Researcher: The target is an N-acetyltransferase from Gammaproteobacteria, possibly a single domain of it: MELTLRHNPMLDDADCEAILAIHAAVGWDRRMPPAELRTLYQHSGYSLLAERDGRLVGLLRAEEETPIRVWLAEIAVLPGAQSSGVGAALLRRFAEDHRGAYLFTDATLGTEAFFRRHGIHIQQVLEKTLRDQSGT

The starting design is an 84-residue minibinder: MDRYELVRREFAEAFGVEERDVDIYAIGPNSVILTFRYRGQRYLAEITLRRGEEPKFSLRAFTSDGRPLRIPARIVEELSRRFR

A model of the two together, with the target as the first chain:
Amino acid sequence: MELTLRHNPMLDDADCEAILAIHAAVGWDRRMPPAELRTLYQHSGYSLLAERDGRLVGLLRAEEETPIRVWLAEIAVLPGAQSSGVGAALLRRFAEDHRGAYLFTDATLGTEAFFRRHGIHIQQVLEKTLRDQSGT
Amino acid sequence: MDRYELVRREFAEAFGVEERDVDIYAIGPNSVILTFRYRGQRYLAEITLRRGEEPKFSLRAFTSDGRPLRIPARIVEELSRRFR
């Protein structure tokens, strides 16, 4: 089925539940109630929700710091939808909407080439090891 | 003390609010998402640490309808020291 992208959507309760489910599925520890999630998305300035077969399968949130400088804060795709082009579609639309701007992100180790292919600069590479960060 | 409680305490002390007025919603490798009450208003805040050629500490806080909180530079500096 065709992938549909919703740009800067108004988040209803079902949207918030689906976003939080994606966060959980990709292993992000998030405790946000829906009202706070709406505030986060509303204030970021740019977001995309990717839907397939009427179901949310991916998301992207970015902070437009200036018209020419945009930080990609978050991108996530349901594990079952990874490798099906959802992530690339999100980044392509993000880049298209910000043509001429400096786009950058903090990349999880091993994902750098994916971002660079879409013209997104890597500000820093993030560690993945949880045991190395214990005791803080 | 777990990581969420430590961050909650450090934020409250630096900002000058009570710990019970601070809720931590996410702690990531370069960011923290939280809410806090301040002078009768509830704010959602995103703290970020950015490294590389233009490293900086950033704190942005907003009401639910998107109105920003103007945060004194001294509080931003205090938080920057505590969150390094």
């Amino acid at each position: 089925m065709e992938l549909t992208l919703r740009h800067n959507p108004m988040l209803d309760d079902a949207d918030c539940e689906a976003i939080l489910a994606i966060h959980a599925a990709v292993g992000w520890d998030r405790r946000m109630p829906p009202a706070e999630l709406r505030t986060l998305y509303q204030h970021s300035g740019y977001s995309l929700l990717a839907e397939r077969d009427g179901r949310l399968v991916g998301l992207l949130r970015a902070e437009e710091e200036t018209p020419i400088r945009v930080w990609l804060a978050e991108i996530a795709v349901l594990p079952g939808a990874q490798s099906s082009g959802v992530g690339a579609a999100l980044l392509r639309r993000f880049a298209e909407d910000h043509r001429g701007a400096y786009l950058f992100t903090d990349a999880t180790l091993g994902t750098e080439a994916f971002f660079r292919r879409h013209g997104i600069h890597i500000q820093q590479v993030l560690e993945k090891t949880l045991r190395d960060q214990s005791g803080t | 003390m777990d990581r969420y409680e430590l961050v909650r305490r450090e934020f409250a002390e630096a900002f000058g609010v009570e710990e019970r007025d601070v809720d931590i919603y996410a702690i990531g490798p370069n960011s923290v998402i939280l809410t806090f009450r301040y002078r009768g208003q509830r704010y959602l805040a995103e703290i970020t640490l950015r490294r590389g050629e233009e490293p900086k500490f950033s704190l942005r806080a907003f009401t639910s309808d998107g109105r920003p909180l103007r945060i004194p530079a001294r509080i931003v500096e205090e938080l920057s020291r505590r969150f390094r």

Where does it sit?

Modeller: Mainly with its strands and loops against a mixed surface. The target offers a loop from Asp29 to Pro33, a helix bearing Glu36, Thr39, Leu40 and His43, strands bearing Arg61, Glu63, Glu65, Arg69 and Trp71, and loop residues such as Asp106, Gln124 and Leu126. All structures and changes in binding here are computed, and none is confirmed by measurement.

Researcher: Take R42K, in the binder's third strand. Arg42 forms a salt bridge with the target's Glu36.

Modeller: The mutant ranks higher and becomes the best design so far. Lys42 keeps the bridge, while the binder's Glu46 gains contact with the target's Trp71 and its Thr35 leaves Glu36. Lysine may fit this charge pair better, though the contacts don't show why.

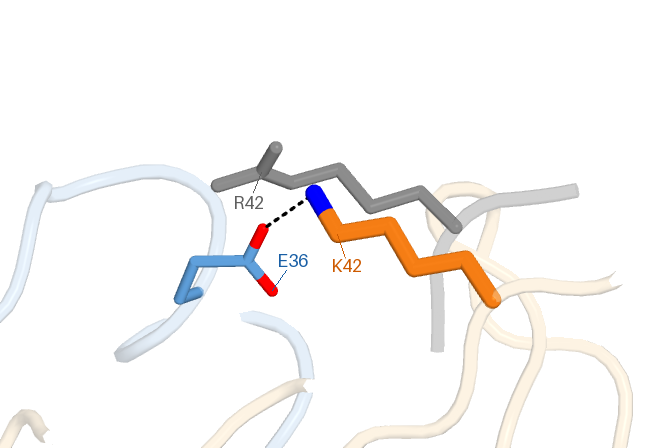
R42K beside the target's Glu36, with the old side chain gray, the new one orange and target residues blue. In every panel, a dashed line is a polar contact in that particular model; a bond that most other predictions lack is treated as absent in the text.

Researcher: What about I33M? Ile33, in the second strand, rests against the target's Met32.

Modeller: It ranks far lower, and no reliable pose emerges. I infer that compact, branched isoleucine fits here in a way a longer, more flexible chain cannot.

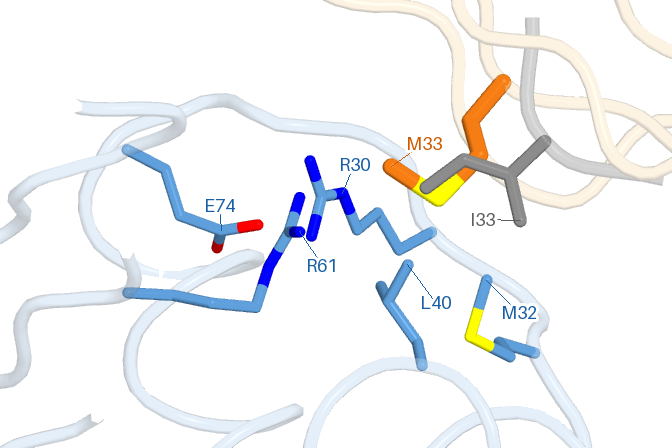
I33M among the target's Arg30, Met32, Leu40, Arg61 and Glu74.

Researcher: Next come G28D, L44F and T48S. Gly28, in a loop, has no steady contact. On the third strand, Leu44 meets the target's Thr39 and Leu40, and Thr48 its Trp71.

Modeller: Together they rank much lower, leaving the binder's placement uncertain. Phenylalanine might crowd the target helix, and serine lacks threonine's methyl group, but no substitution can be singled out.

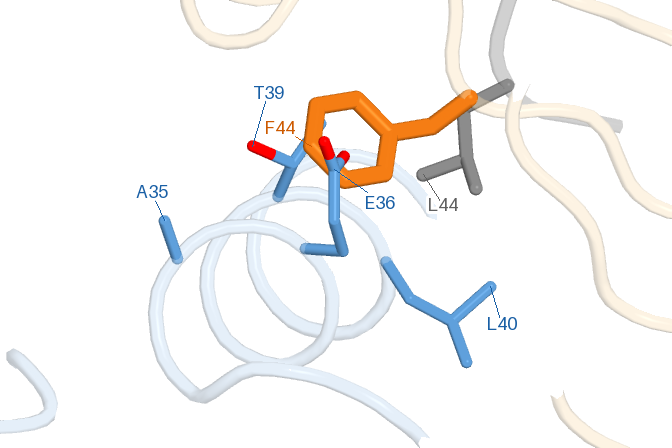
L44F, overlaid on the earlier pose, near the target's Ala35, Glu36, Thr39 and Leu40.

Researcher: And A26D with T35S? Ala26, in the first strand, touches the target's Arg30, while Thr35, in the second, only grazes its Glu36.

Modeller: This pair ranks far higher, and both substitutions are carried forward. Asp26 forms salt bridges with the target's Arg30 and Arg131, and Ser35 still just brushes Glu36. The pose shifts, adding a backbone hydrogen bond from the binder's Ser64 to the target's His43 and losing some contacts elsewhere. An acid among arginines is the likeliest explanation, although it isn't tested alone.

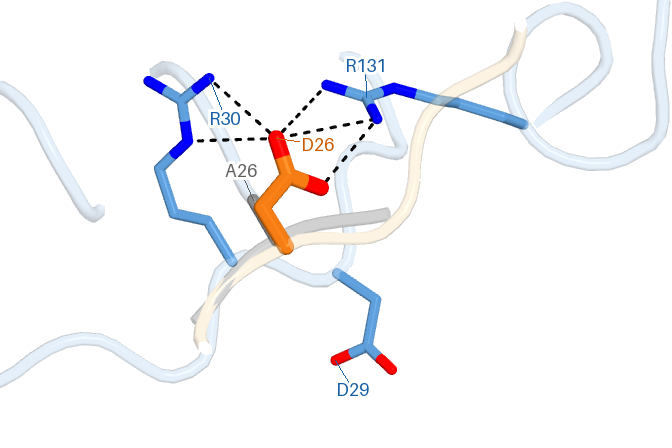
A26D with the target's Asp29, Arg30 and Arg131.

Researcher: How do Y25L and G66L fare? Tyr25, in the first strand, pairs backbone to backbone with the target's Arg31 and lies against Arg31, Met32, Pro33 and Glu36. The backbone of Gly66, in a loop, hydrogen-bonds to the target's His43.

Modeller: Against the best design so far, they rank far lower. Leu25 keeps the backbone pairing but loses Pro33. Leu66 trades its hydrogen bond for packing against the target's Gln42 and His43, and the binder's backbone bonds to Gln124 also go. Losing either the broad ring or the glycine could matter.

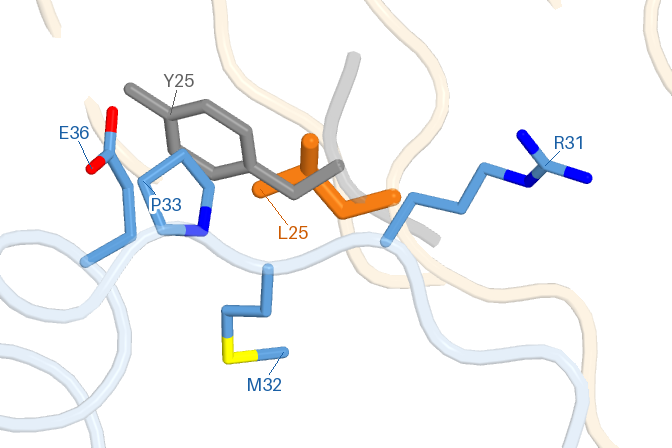
Y25L against the target's Arg31, Met32, Pro33 and Glu36.

Researcher: Consider E46H and L49Q, both in the third strand. Glu46 bridges to the target's Arg61 but sits near its like-charged Glu63. Leu49 hydrogen-bonds through its backbone to the target's Gln124.

Modeller: The mutant ranks much lower. His46 hydrogen-bonds to Glu63 and touches Trp71, but the Arg61 bridge is gone, and Gln49 scarcely reaches Gln124. Relieving the repulsion apparently doesn't make up for those losses.

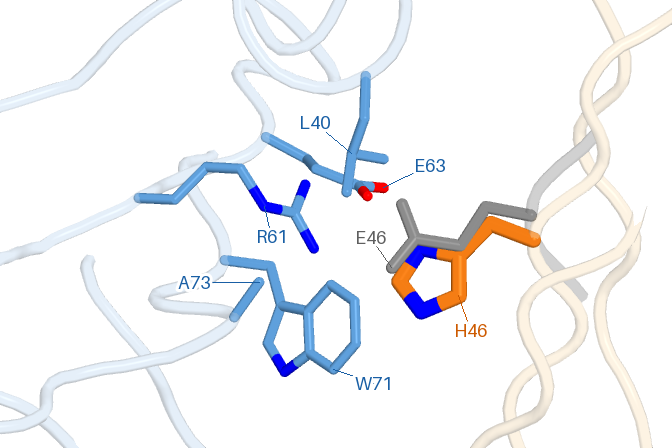
E46H among the target's Leu40, Arg61, Glu63, Trp71 and Ala73.

Researcher: What of F15M in the first helix, with S58A and L59I in the fourth strand? None of the old residues touches the target steadily.

Modeller: The trio ranks higher and gives the new best design so far. The new residues make no steady contact either. However, the binder's Arg50 gains a salt bridge with the target's Glu65, and its Arg51 packs against Gln124, swapping a backbone hydrogen bond for a side-chain one. Altered packing within the binder may reposition that loop, but the credit can't be divided.

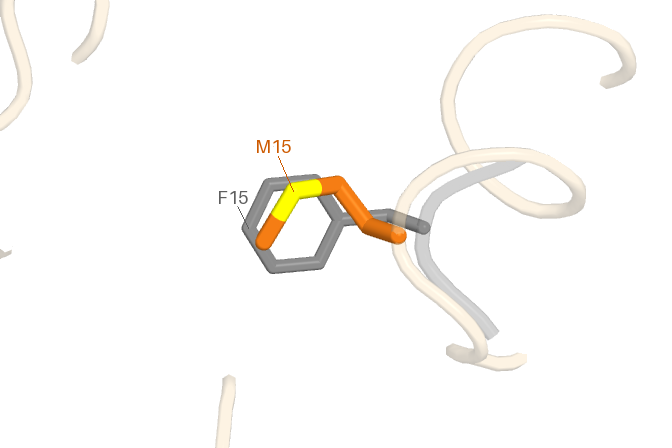
F15M, with no target residue near enough to be drawn.

Researcher: Now L49I and F62M. Leu49 has its backbone bond to the target's Gln124, and Phe62, in the fourth strand, leans on the target's Thr39 and His43.

Modeller: That combination ranks lower. Ile49 retains the bond, but Met62 reaches only His43, and the binder's Glu53 loses its salt bridge to the target's Arg69. A flat ring may cover this stretch of helix better than methionine.

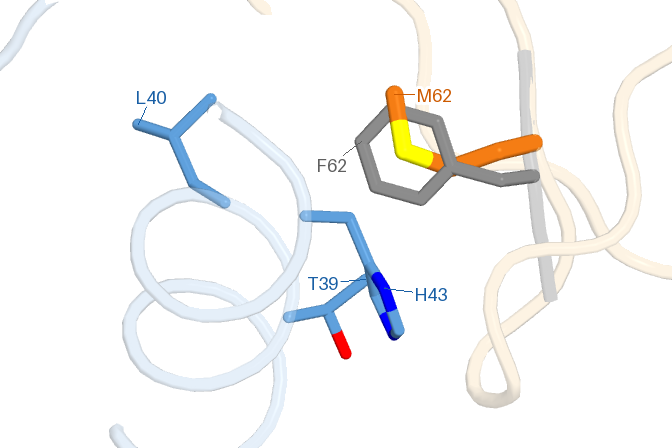
F62M beside the target's Thr39, Leu40 and His43.

Researcher: What does E46Y do alone? Again, Glu46 pairs with the target's Arg61, close to its Glu63.

Modeller: It ranks far lower. Tyr46 lies against Glu63 with no bridge to Arg61. The pose shifts, and the binder's Arg51 and Glu53 lose their partners. Both tyrosine and histidine remove the negative charge and add a ring, suggesting that the acid suits this spot despite the nearby glutamate.

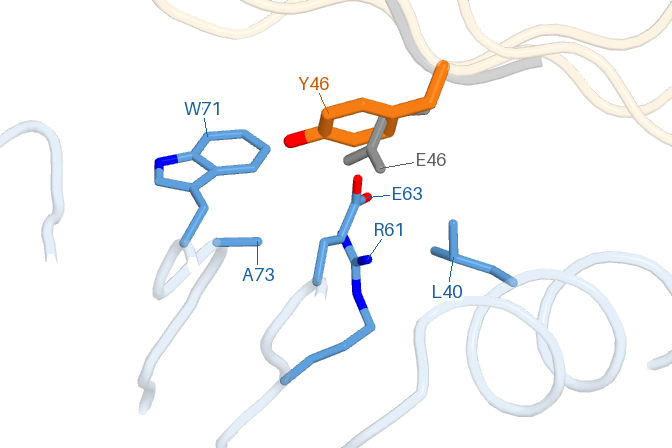
E46Y among the target's Leu40, Arg61, Glu63, Trp71 and Ala73.

Researcher: Then Y25M, V32D and R51Y. Tyr25 covers the target's Arg31 to Pro33 and Glu36. Val32, in the second strand, has no steady contact, and Arg51, in a loop, hydrogen-bonds to the target's Gln124.

Modeller: Here the mutant ranks much lower. The pose moves, and Met25 keeps the backbone pairing but stops packing against Arg31. Neither Asp32 nor Tyr51 holds onto the target. Aspartate is also a poor strand former, so several causes are plausible.

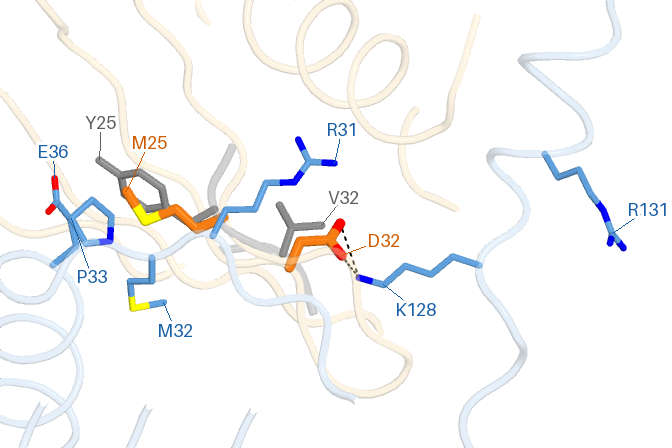
Y25M and V32D with the target's Arg31, Met32, Pro33, Glu36, Lys128 and Arg131.

Researcher: How about I27E with N30Y? Ile27, in the first strand, skims the target's Arg131. Asn30, in a loop, hydrogen-bonds to the target's Asp106 and touches its Leu126.

Modeller: They rank far lower, with no trustworthy pose. Tyrosine may be too large to take over asparagine's role, or glutamate may disturb the strand. An acid near an arginine is evidently no guarantee.

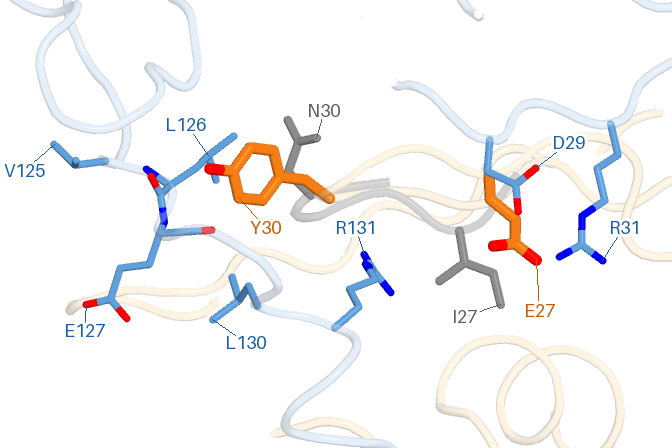
N30Y and I27E, overlaid on the earlier pose, near the target's Asp29, Arg31, Val125 to Glu127, Leu130 and Arg131.

Researcher: Take R3E, K42Y and E53L. Arg3, in the first helix, has no steady contact. Lys42 bridges to the target's Glu36, and Glu53, in a loop, to its Arg69.

Modeller: This set ranks much lower than the best design so far. Tyr42 hydrogen-bonds to Glu36 and packs against it, while Glu3 and Leu53 have no steady partner. The lost charge pairs are the probable cost.

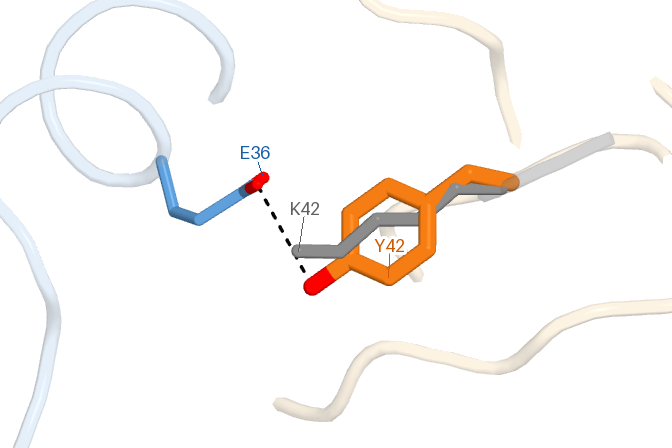
K42Y beside the target's Glu36.

Researcher: And G66L by itself, replacing the glycine whose backbone bonds to the target's His43?

Modeller: It ranks lower. Leu66 packs against the target's Gln42 and His43, but both it and the binder's Ser64 lose their backbone bonds to His43. Glycine probably permits a loop shape that added packing can't replace. This may explain part of the earlier drop with Y25L.

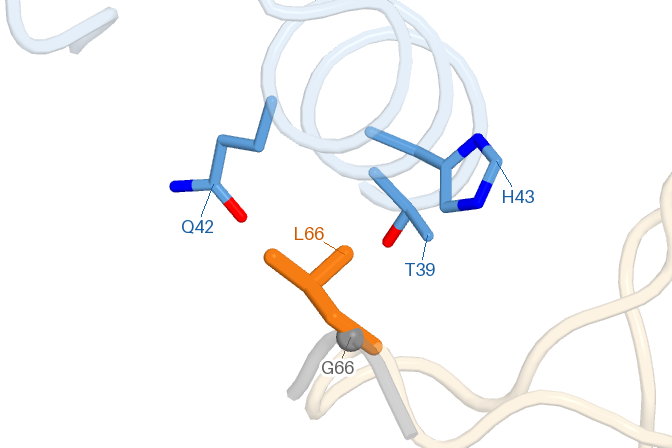
G66L next to the target's Thr39, Gln42 and His43.

Researcher: What happens with L44M and E53K? Leu44 sits on the target's Thr39 and Leu40, and Glu53 pairs with its Arg69.

Modeller: The pair ranks lower. Met44 keeps both contacts and adds the target's Glu36, but Lys53 has no partner, and the binder's Arg51 loses its hydrogen bond to Gln124. Reversing the charge near Arg69 is the likelier cause, though it isn't isolated.

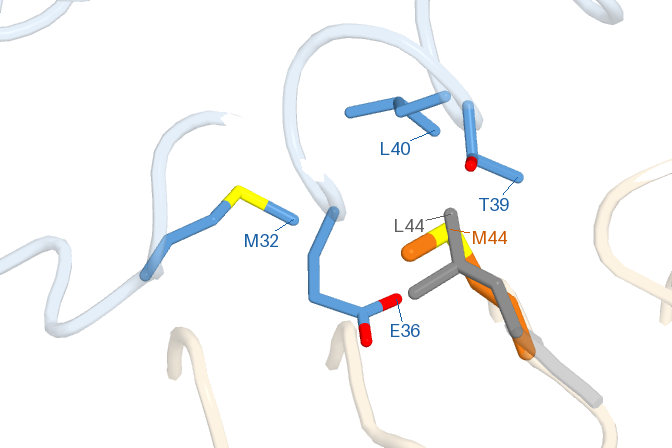
L44M with the target's Met32, Glu36, Thr39 and Leu40.

Researcher: What about I27V, where isoleucine just reaches the target's Arg131?

Modeller: It ranks about level, so Ile27 stays. Val27 makes no steady contact. That faint touch seems dispensable, and valine is likewise branched and well suited to a strand.

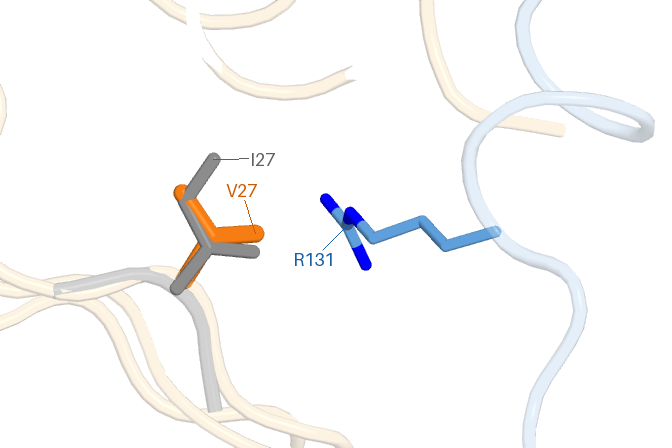
I27V near the target's Arg131.

Researcher: Now D26S, I33K and L49F. Asp26 bridges to the target's Arg30, Ile33 rests on its Met32, and Leu49 has the backbone bond to its Gln124.

Modeller: The mutant ranks far lower and has no dependable pose. It removes an acid beside an arginine and puts a charge at a hydrophobic contact. Since I33M alone also unsettles the pose, losing Ile33 may be enough.

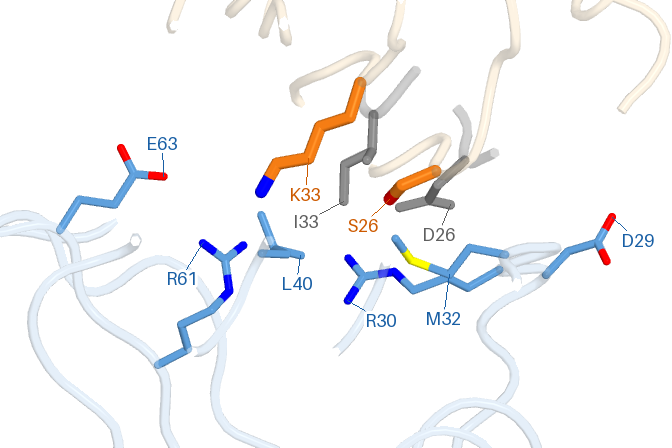
I33K and D26S, overlaid on the earlier pose, among the target's Asp29, Arg30, Met32, Leu40, Arg61 and Glu63.

Researcher: And V32I, L44E and R60Q? Val32 has no steady contact, Leu44 meets the target's Thr39 and Leu40, and Arg60, in the fourth strand, bridges to its Glu63.

Modeller: These rank much lower. Glu44 hydrogen-bonds to Thr39 but leaves Leu40 and lands near the target's like-charged Glu36. Gln60 loses the bridge, and Ile32 still has no partner. Poorer charge matching is a reasonable inference.

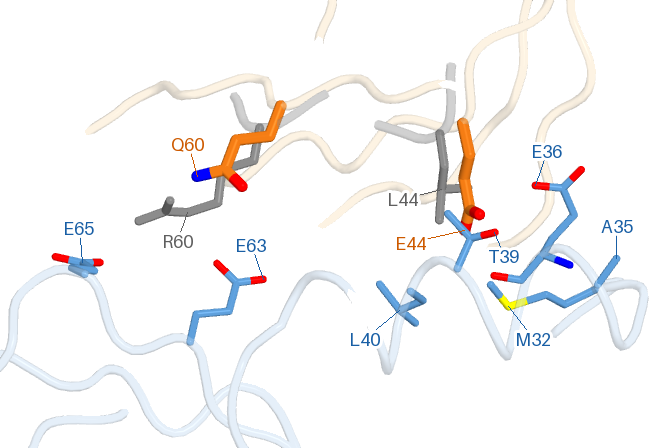
L44E and R60Q with the target's Met32, Ala35, Glu36, Thr39, Leu40, Glu63 and Glu65.

Researcher: How do Y4L, L44I and L49T compare? Tyr4, in the first helix, lies against the target's Arg31. Leu44 touches its Thr39 and Leu40, and Leu49 bonds to its Gln124.

Modeller: They rank lower. Leu4 loses Arg31, and Ile44 exchanges Leu40 for the target's Glu36. Thr49 hydrogen-bonds to the target's Gln123 and Gln124, which seemingly fails to offset the lost packing.

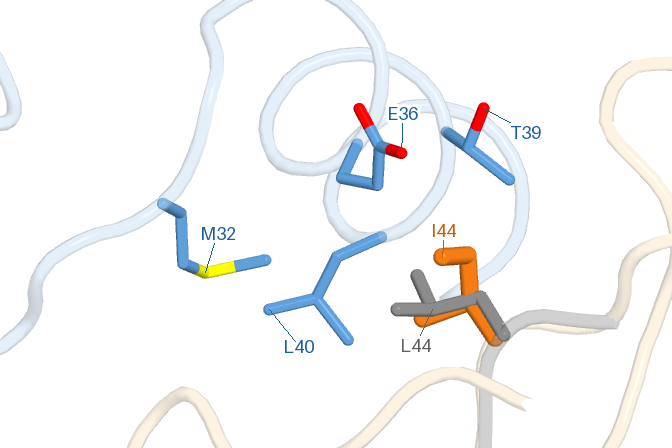
L44I with the target's Met32, Glu36, Thr39 and Leu40.

Researcher: Which design is best overall?

Modeller: The one carrying F15M, A26D, T35S, R42K, S58A and L59I. It ranks far higher than the start, and its predicted interface is confident. Its sequence is: MDRYELVRREFAEAMGVEERDVDIYDIGPNSVILSFRYRGQKYLAEITLRRGEEPKFAIRAFTSDGRPLRIPARIVEELSRRFR

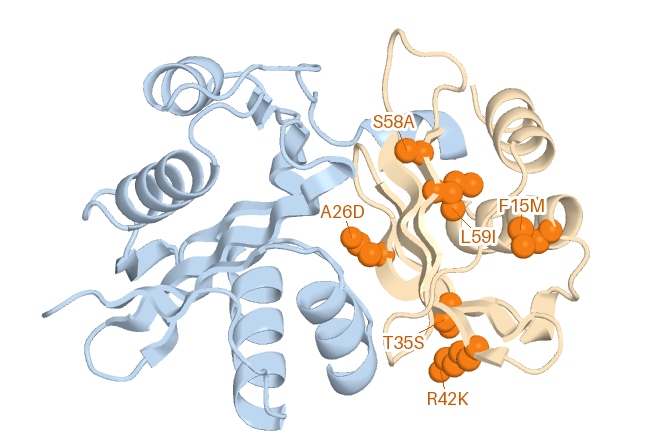
The whole final complex, with the target pale blue, the binder pale orange and side chains that differ from the start as orange spheres.

Researcher: So what does this target want from a binder?

Modeller: The predictions favor matched charges around a hydrophobic patch. The binder's acids Asp26, Glu46 and Glu53 face the target's Arg30, Arg61 and Arg69, while its basic Lys42, Arg50 and Arg60 face Glu36, Glu65 and Glu63.

For packing, they favor the binder's branched Ile33 on the target's Met32, Leu44 on Thr39 and Leu40, and rings at Tyr25 and Phe62. For hydrogen bonds, they favor keeping the binder's Gly66 by the target's His43, Asn30 by Asp106, and Leu49 and Arg51 by Gln124. Single substitutions support Ile33, Lys42, Glu46 and Gly66. The rest is less certain, resting on combined changes or contacts alone.

They disfavor removing or reversing paired charges, placing an acid beside the target's Glu36, lengthening the side chain at binder position 33, and trading backbone hydrogen bonds for bulk. Positions away from the interface also deserve attention, since changes there can improve predicted binding.